# Side-chain preferences of a minibinder against a KNR4-like protein

The surface covered by the binder consisted of strands and loops bearing aromatic and other nonpolar side chains, interspersed with acidic residues and exposed backbone groups. It belonged to the target, a KNR4-like cell wall assembly/cell proliferation coordinating protein from Pseudomonadota. All structures and outcomes described here were computed predictions, not experimental measurements.

Target sequence: MSIVDTYLTGLYQALPAQDLEQLKHSHGASEADLSRLLARYPQAPASLLELLGRLDGTHFRKYPNGEVFVLVLGSDVFEYPYYLSSVEQILEEAGQYNDSIADVYGDYVDEDPELLDPAIDGQLAMGERLCFSQCMNNGGTSRLYIDFNPAAGGSVGQVVRYLHDPDSYKVIAASFDDYLKQLVDQNYEFIFEDE

Starting binder sequence: SEFEEALAEEGLKGLLDVMEDQIIELMRQGHDDIEVKKIMHALQKLKRRQQASPDGELSEKELKMLKSVYNVLMTYIAEHQ

The predicted pose of the binder on its target:
Amino acid sequence: MSIVDTYLTGLYQALPAQDLEQLKHSHGASEADLSRLLARYPQAPASLLELLGRLDGTHFRKYPNGEVFVLVLGSDVFEYPYYLSSVEQILEEAGQYNDSIADVYGDYVDEDPELLDPAIDGQLAMGERLCFSQCMNNGGTSRLYIDFNPAAGGSVGQVVRYLHDPDSYKVIAASFDDYLKQLVDQNYEFIFEDE
Amino acid sequence: SEFEEALAEEGLKGLLDVMEDQIIELMRQGHDDIEVKKIMHALQKLKRRQQASPDGELSEKELKMLKSVYNVLMTYIAEHQ
């Protein structure tokens, strides 16, 4: 049983009925869409491709039979649950945010140790990180990335969480597999009990 | 903060109702983009939790989320009205 199969099995047991009804409208990404994702991000993890091949997004994703807006992911700040981006949304995001962290924050990147995890390369354009998830918080948007160009001490494929306000970039897992395992091990703590 | 003042003035249920009315009015004015939809989605989950709560209250986790929703909504209103 793959980590993706384990994650989805537990997720479907933890989600409220309303969310499960929406997810019935969902489908996986086409082989063509997955190939386009790999063309842009050749190092995309096999587990992310497996996940998207089963569920092509929950971020207000318009499927043929209905729109899906379901919070299915979490971070180290578990009160802010996250949507899964579709392949199309991932690729669209890649084209929009190409400043680096250093471009945005200037000298603060070196002055505030809480802003940037030292395992993250602040000079890399953000579009080089695969943004697979976002959530709303504190007047802005927080994001989850897979980072293929870590700084010293980091791992290729590490999961980076951008938190809006207080702004911070933190490595929350060494790989996407480890990230999904964390969600399983924490028993989907990010899910609100809304029944 | 503005959130804490609004919560004290309206109470929890009152604030949730006022915020919902504000979002509905934004949608009626044609503001039905994905950001407004995300705000409404989060608020509706919190309203259901409050209504299901035995004492009508929210947990600390849920109150942090409500503060986040409030700040996003106020920012959106300020930028579009």
């Amino acid at each position: 049983m793959s980590i993706v199969d384990t994650y989805l099995t537990g997720l479907y047991q933890a989600l409220p009925a309303q969310d499960l009804e929406q997810l019935k409208h969902s489908h996986g990404a086409s082989e063509a869409d997955l190939s386009r994702l790999l063309a842009r991000y050749p190092q995309a993890p096999a587990s992310l491709l497996e996940l998207l091949g089963r569920l092509d997004g929950t971020h207000f994703r318009k499927y043929p039979n209905g729109e899906v807006f379901v919070l299915v992911l979490g971070s180290d700040v578990f009160e802010y649950p996250y949507y899964l981006s579709s392949v199309e949304q991932i690729l669209e995001e890649a084209g929009q945010y190409n400043d680096s962290i250093a471009d945005v924050y200037g000298d603060y990147v070196d002055e505030d140790p809480e802003l940037l995890d030292p395992a993250i390369d602040g000079q890399l354009a953000m579009g080089e990180r695969l943004c697979f998830s976002q959530c709303m918080n504190n007047g802005g948007t927080s994001r989850l990335y897979i980072d293929f160009n870590p700084a010293a001490g980091g791992s290729v494929g590490q999961v980076v969480r951008y938190l809006h306000d207080p702004d911070s970039y933190k490595v929350i897992a060494a790989s996407f597999d480890d990230y999904l395992k964390q969600l399983v091990d924490q028993n989907y703590e990010f899910i609100f009990e809304d029944e | 903060s503005e959130f804490e003042e609004a919560l004290a003035e309206e109470g929890l249920k009152g604030l949730l109702d006022v915020m919902e009315d504000q979002i509905i009015e934004l949608m009626r004015q044609g503001h039905d983009d994905i950001e407004v939809k995300k705000i409404m989605h989060a608020l509706q989950k919190l309203k259901r939790r409050q209504q299901a709560s035995p004492d009508g209250e929210l947990s600390e986790k849920e109150l942090k989320m409500l503060k986040s929703v409030y700040n996003v909504l106020m920012t959106y209103i300020a930028e579009h009205q």

The 81-residue binder met this surface with two helices. Helix 3 ran from the target's His59 and Phe60 toward its C-terminal loop, while helix 4 lay against target residues Phe78 to Pro81 and Met136 to Gly139. The starting binder served as the first running best.

## 1. His41 to Trp and Lys45 to Arg

According to the prediction, the variant with His41 to Trp and Lys45 to Arg bound the target far worse than the running best. On helix 3, His41 had hydrogen-bonded to the target's Tyr83 and the backbone of Phe69, and Lys45 had formed a salt bridge with its Asp19. The variant could not be placed reliably. Tryptophan may have been too bulky, although neither replacement was tested alone.

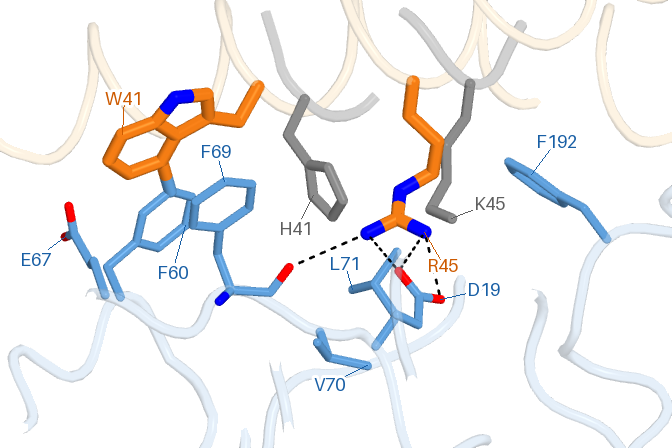
His41 to Trp and Lys45 to Arg near target Asp19, Phe69 and Leu71, with old side chains gray, new ones orange and target residues blue. Throughout, dashed lines are the polar contacts of just the one model drawn; some don't hold up in repeat predictions, and the text doesn't count them.

## 2. Lys45 to Ala and Val72 to Ala

The binder bearing Lys45 to Ala and Val72 to Ala was predicted to engage the target less tightly than the running best did. Lys45 had rested against the target's Leu71 and Phe192, and Val72, on helix 4, against its Met136 and Gly139. No dependable structure emerged, but shortening both side chains to methyl groups plausibly removed useful packing.

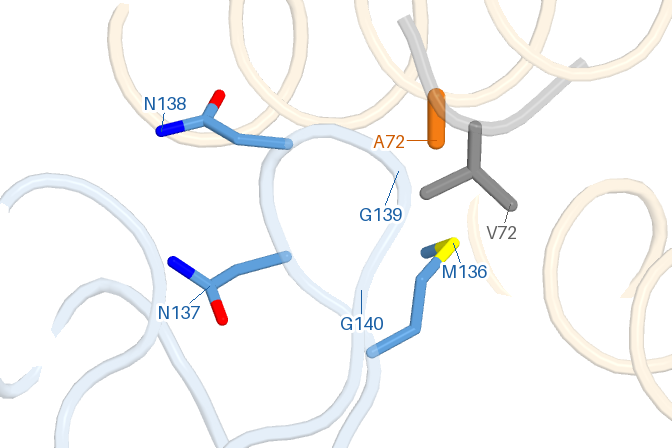
Val72 to Ala beside target Met136 through Gly140.

## 3. Lys61 to Met

The modelled interaction between the target and the Lys61 to Met variant suffered. Lys61, on helix 4, had lain along the target's Phe78, Glu79 and Phe192 and hydrogen-bonded to the backbone of Glu189. Methionine offers similar reach but lacks the amino group for that bond, a possible explanation given that the new contacts remained uncertain.

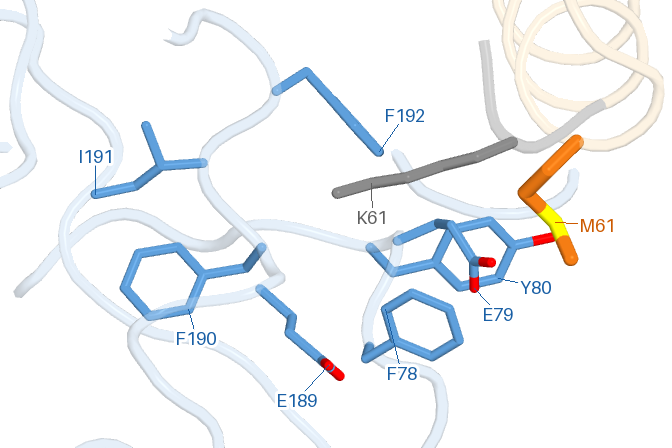
Lys61 to Met among target Phe78, Glu79, Glu189 and Phe192.

## 4. Lys45 to Ile

Lys45 to Ile yielded a far tighter predicted binder, which became the running best. The residue gave up its salt bridge to target Asp19 and its contact with Leu71, stayed against Phe192, and reached Met136 and Glu193. Nearby, the binder's Arg48 gained a salt bridge to target Glu193, and its His41 and Met65 met target Met136, although His41 and Arg49 lost bonds to the backbone of target Phe69 and Glu193, respectively. A compact hydrophobic side chain apparently suited this partly nonpolar site better than a flexible, charged one.

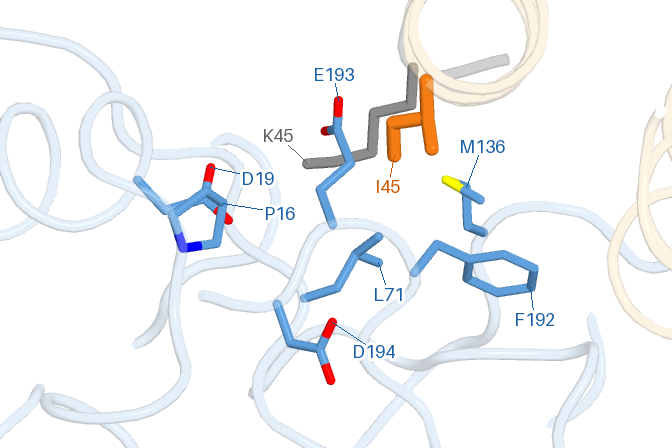
Lys45 to Ile with target Asp19, Leu71, Met136, Phe192 and Glu193.

## 5. Ile45 to Phe

The Ile45 to Phe variant was predicted to bind far worse than the running best. Isoleucine had fitted among the target's Met136, Phe192 and Glu193, whereas phenylalanine gave no trustworthy arrangement. Hydrophobicity alone therefore seemed insufficient, perhaps because a rigid ring exceeded the available space.

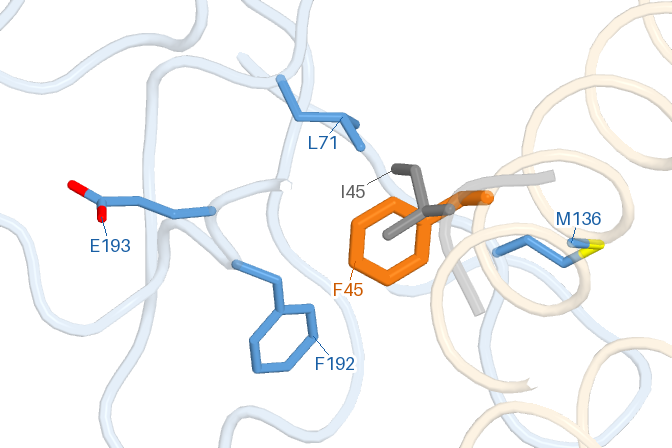
Ile45 to Phe near target Leu71, Met136, Phe192 and Glu193.

## 6. Ser68 to Asp

With Ser68 to Asp, the binder was expected to engage the target far less tightly than the running best did. Ser68, on helix 4, had touched the target's Tyr80 and hydrogen-bonded to the backbone of Asn137. The variant's position was unresolved, but aspartate cannot donate a hydrogen bond as serine does, and its charge may have been unwelcome near target Glu79.

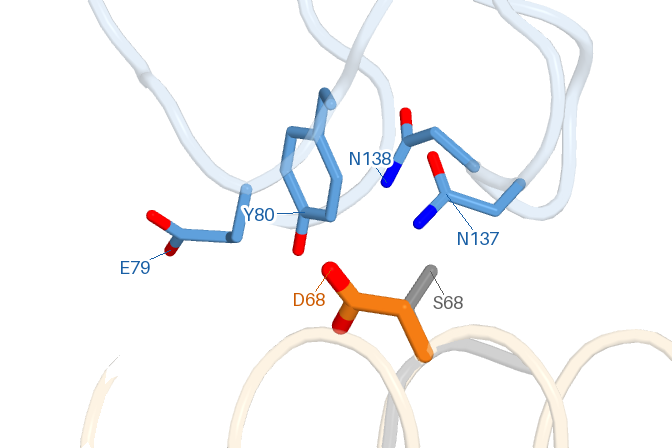
Ser68 to Asp, laid onto the earlier design's pose, with target Glu79, Tyr80, Asn137 and Asn138.

## 7. His41 to Asn and Glu62 to Arg

The computed interaction suffered greatly with His41 to Asn and Glu62 to Arg. Asn41 kept a hydrogen bond to target Tyr83 and added one to the Met136 backbone, but lost histidine's packing against Phe69 and Leu71. On helix 4, Arg62 exchanged a contact with target Phe192 for a salt bridge to Glu193. The binder also shifted, and its Lys38 lost hold of target Tyr83 and Gln134. The added polar bonds apparently did not compensate, though the two replacements could not be judged separately.

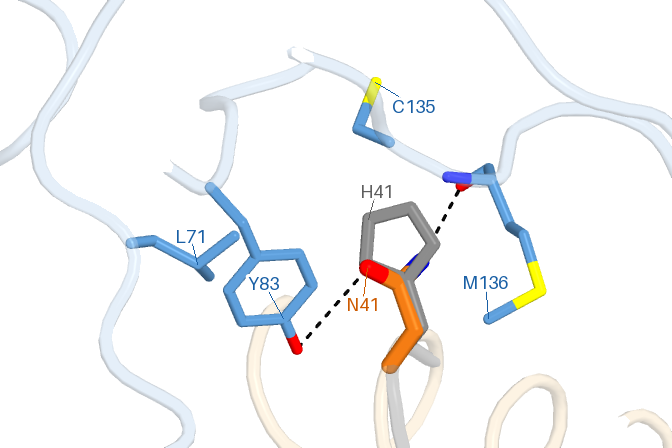
His41 to Asn near target Leu71, Tyr83 and Met136, with the old binder laid onto the new pose.

## 8. Arg49 to Phe and Met65 to Leu

Arg49 to Phe and Met65 to Leu together yielded a far looser binder in the prediction. Arg49, on helix 3, had hydrogen-bonded to the backbone of target Phe192, while Met65, on helix 4, had contacted target Met136 and Phe192. No reliable complex was obtained. A phenyl ring cannot make that bond, and the shorter, branched leucine may have fitted poorly.

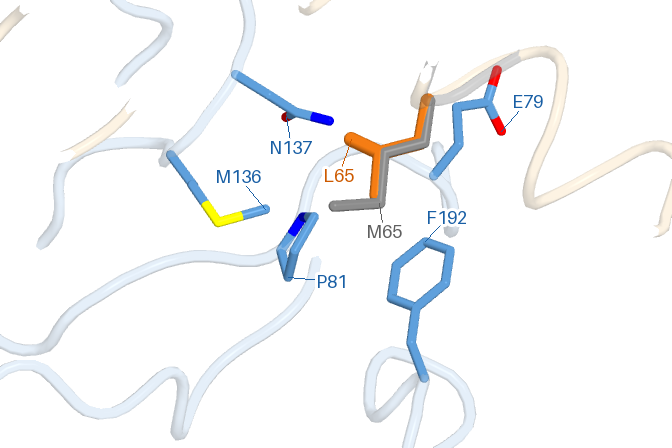
Met65 to Leu, laid onto the earlier design's pose, near target Pro81, Met136 and Phe192.

## 9. Lys37 to Pro and Lys38 to Glu

According to the prediction, the variant with Lys37 to Pro and Lys38 to Glu bound better than the running best, and both helix 3 replacements were carried forward. Pro37 kept lysine's contact with target Phe60. Glu38 retained a hydrogen bond to target His59, lost the one to Gln134 and touched Met136. On helix 4, Ser68 and Asn71 gained hydrogen bonds to target Asn138. The local contacts did not clearly explain the gain, which may have reflected a subtle reseating of the binder.

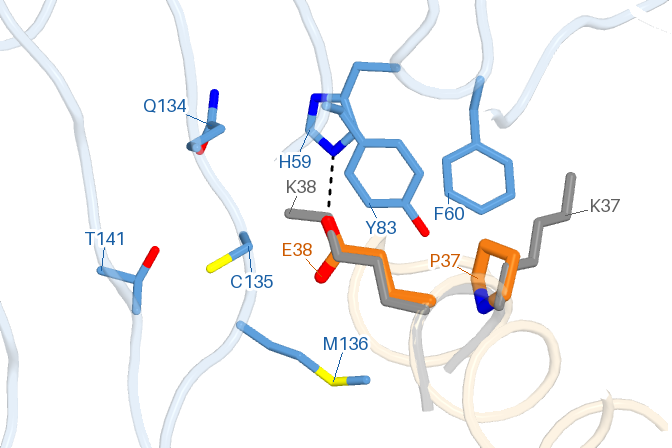
Lys37 to Pro and Lys38 to Glu beside target His59, Phe60, Tyr83, Gln134 and Met136.

## 10. Arg48 to Met and Arg49 to Met

The binder bearing Arg48 to Met and Arg49 to Met was modelled as engaging the target far less tightly than the running best did. Both arginines had contacted target Glu193, Arg48 through a salt bridge. Met48 instead lay against target Gln18, Met49 only grazed Phe192, and the binder's Ile45 lost contact with Glu193. Removing positive charge probably loosened the hold on the target's acidic tail.

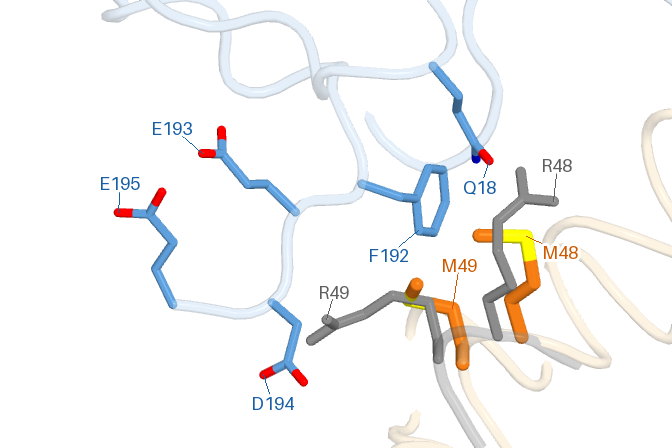
Arg48 to Met and Arg49 to Met with target Gln18 and Phe192 through Glu195.

## 11. Glu38 to Lys and Val72 to Ser

The predicted interaction benefited from Glu38 to Lys and Val72 to Ser, and this design became the running best. The restored Lys38 hydrogen-bonded to target Gln134 as well as His59. Where valine had only packed against target Met136 through Gly139, Ser72 kept the Met136 contact and bonded to the backbone of Asn138 and Gly139. A small hydroxyl plausibly suited this exposed loop, but either replacement could have supplied the gain.

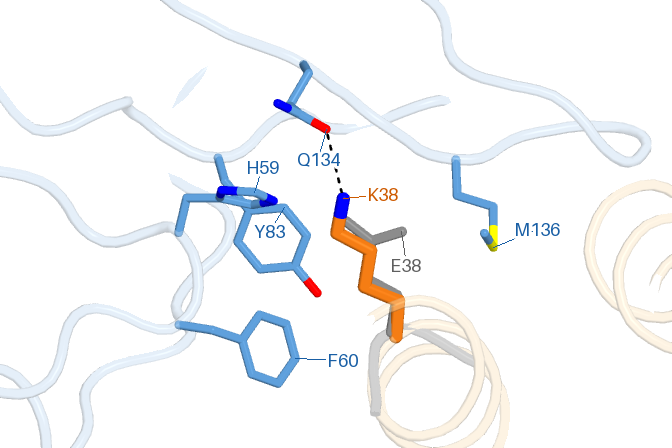
Glu38 to Lys among target His59, Phe60, Tyr83, Gln134 and Met136.

## 12. Ser68 to Met and Ser72 to Lys

Ser68 to Met and Ser72 to Lys yielded a far looser predicted binder. Both serines had hydrogen-bonded to the backbone of the target loop around Asn138. The new contacts could not be assigned, but longer side chains would likely have obstructed this close approach.

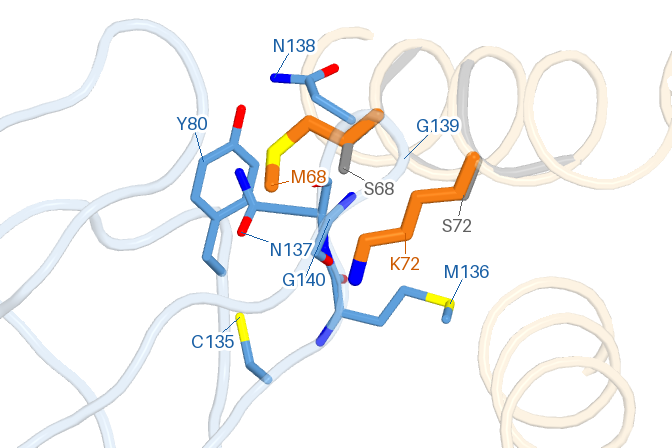
Ser68 to Met and Ser72 to Lys, laid onto the earlier design's pose, near target Tyr80 and Met136 through Gly139.

## 13. His41 to Met and Lys64 to Arg

The variant with His41 to Met and Lys64 to Arg was computed to bind far worse than the running best. His41 had nestled against target Phe69, Leu71 and Tyr83, and Lys64, on helix 4, had touched target Glu79. The binding geometry was uncertain. Loss of histidine's ring and its bond to Tyr83 was a plausible cause, although arginine may have contributed.

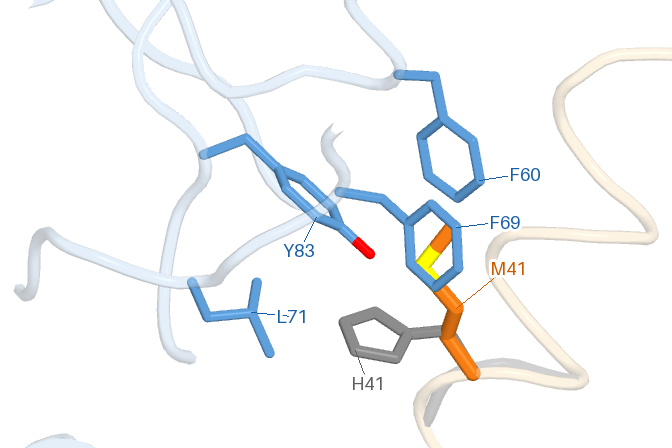
His41 to Met, laid onto the earlier design's pose, with target Phe60, Phe69, Leu71 and Tyr83.

## 14. Glu35 to Trp and Thr75 to Ser

The binder bearing Glu35 to Trp and Thr75 to Ser was predicted to engage the target about as tightly as the running best did, and neither replacement was kept. Trp35, on helix 3, retained glutamate's contact with target Met136 and extended to Gly139 and Gly140. Ser75, on helix 4, scarcely reached target Gly139, where threonine had rested. These effects may have cancelled, or both may have mattered little.

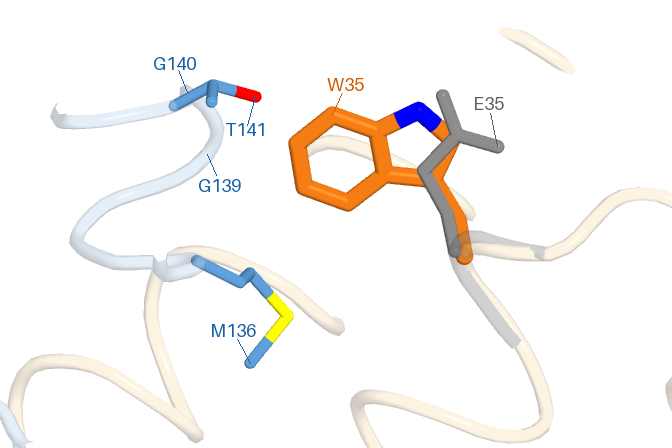
Glu35 to Trp beside target Met136, Gly139 and Gly140.

## 15. Glu35 to Ser and His41 to Val

With Glu35 to Ser and His41 to Val, the modelled interaction suffered severely. Glu35 had touched target Met136, and His41 had both packed against and bonded to target Tyr83. No convincing placement was found. Valine has neither a ring nor a polar group, which made position 41 the likelier cause, though its effect was not isolated.

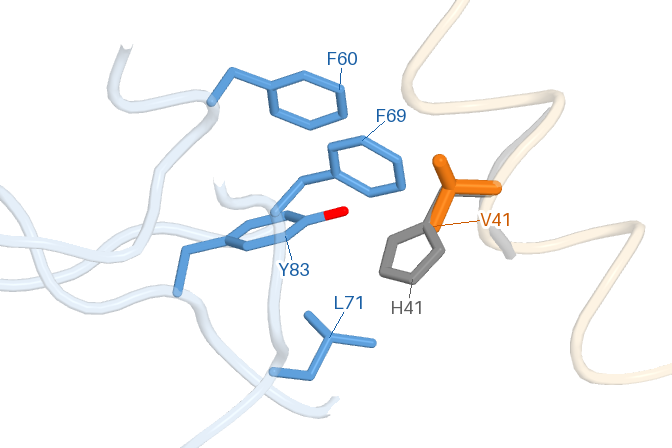
His41 to Val, laid onto the earlier design's pose, with target Phe60, Phe69, Leu71 and Tyr83.

## What the target favored

Design 11 was the best overall and was predicted to bind far better than the starting binder, from which it differed by Lys37 to Pro, Lys45 to Ile and Val72 to Ser.

Final sequence: SEFEEALAEEGLKGLLDVMEDQIIELMRQGHDDIEVPKIMHALQILKRRQQASPDGELSEKELKMLKSVYNSLMTYIAEHQ

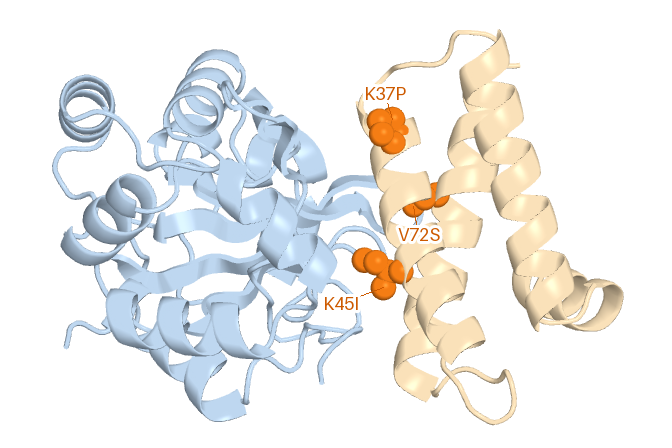
The final complex, with the target pale blue, the binder pale orange, and its changed side chains Pro37, Ile45 and Ser72 as orange spheres.

On helix 3, the predictions favored a medium-sized aliphatic residue at position 45, where isoleucine, facing target Phe192, gave the only gain traceable to a single replacement. They also favored histidine at 41 against target Phe69, Leu71 and Tyr83, a hydrogen-bonding residue at 38 for target His59, and arginines at 48 and 49 beside the acidic tail. Proline was accommodated at 37. On helix 4, they favored lysine at 61, methionine at 65, and small hydroxyl side chains at 68 and 72 against the target's Asn138 loop. Except at positions 45, 61 and 68, these preferences rested on paired replacements.

The predictions argued against an aromatic ring at 45, aspartate at 68, long side chains at 68 and 72 together, replacing His41, and removing the positive charge at 61 or at 48 and 49.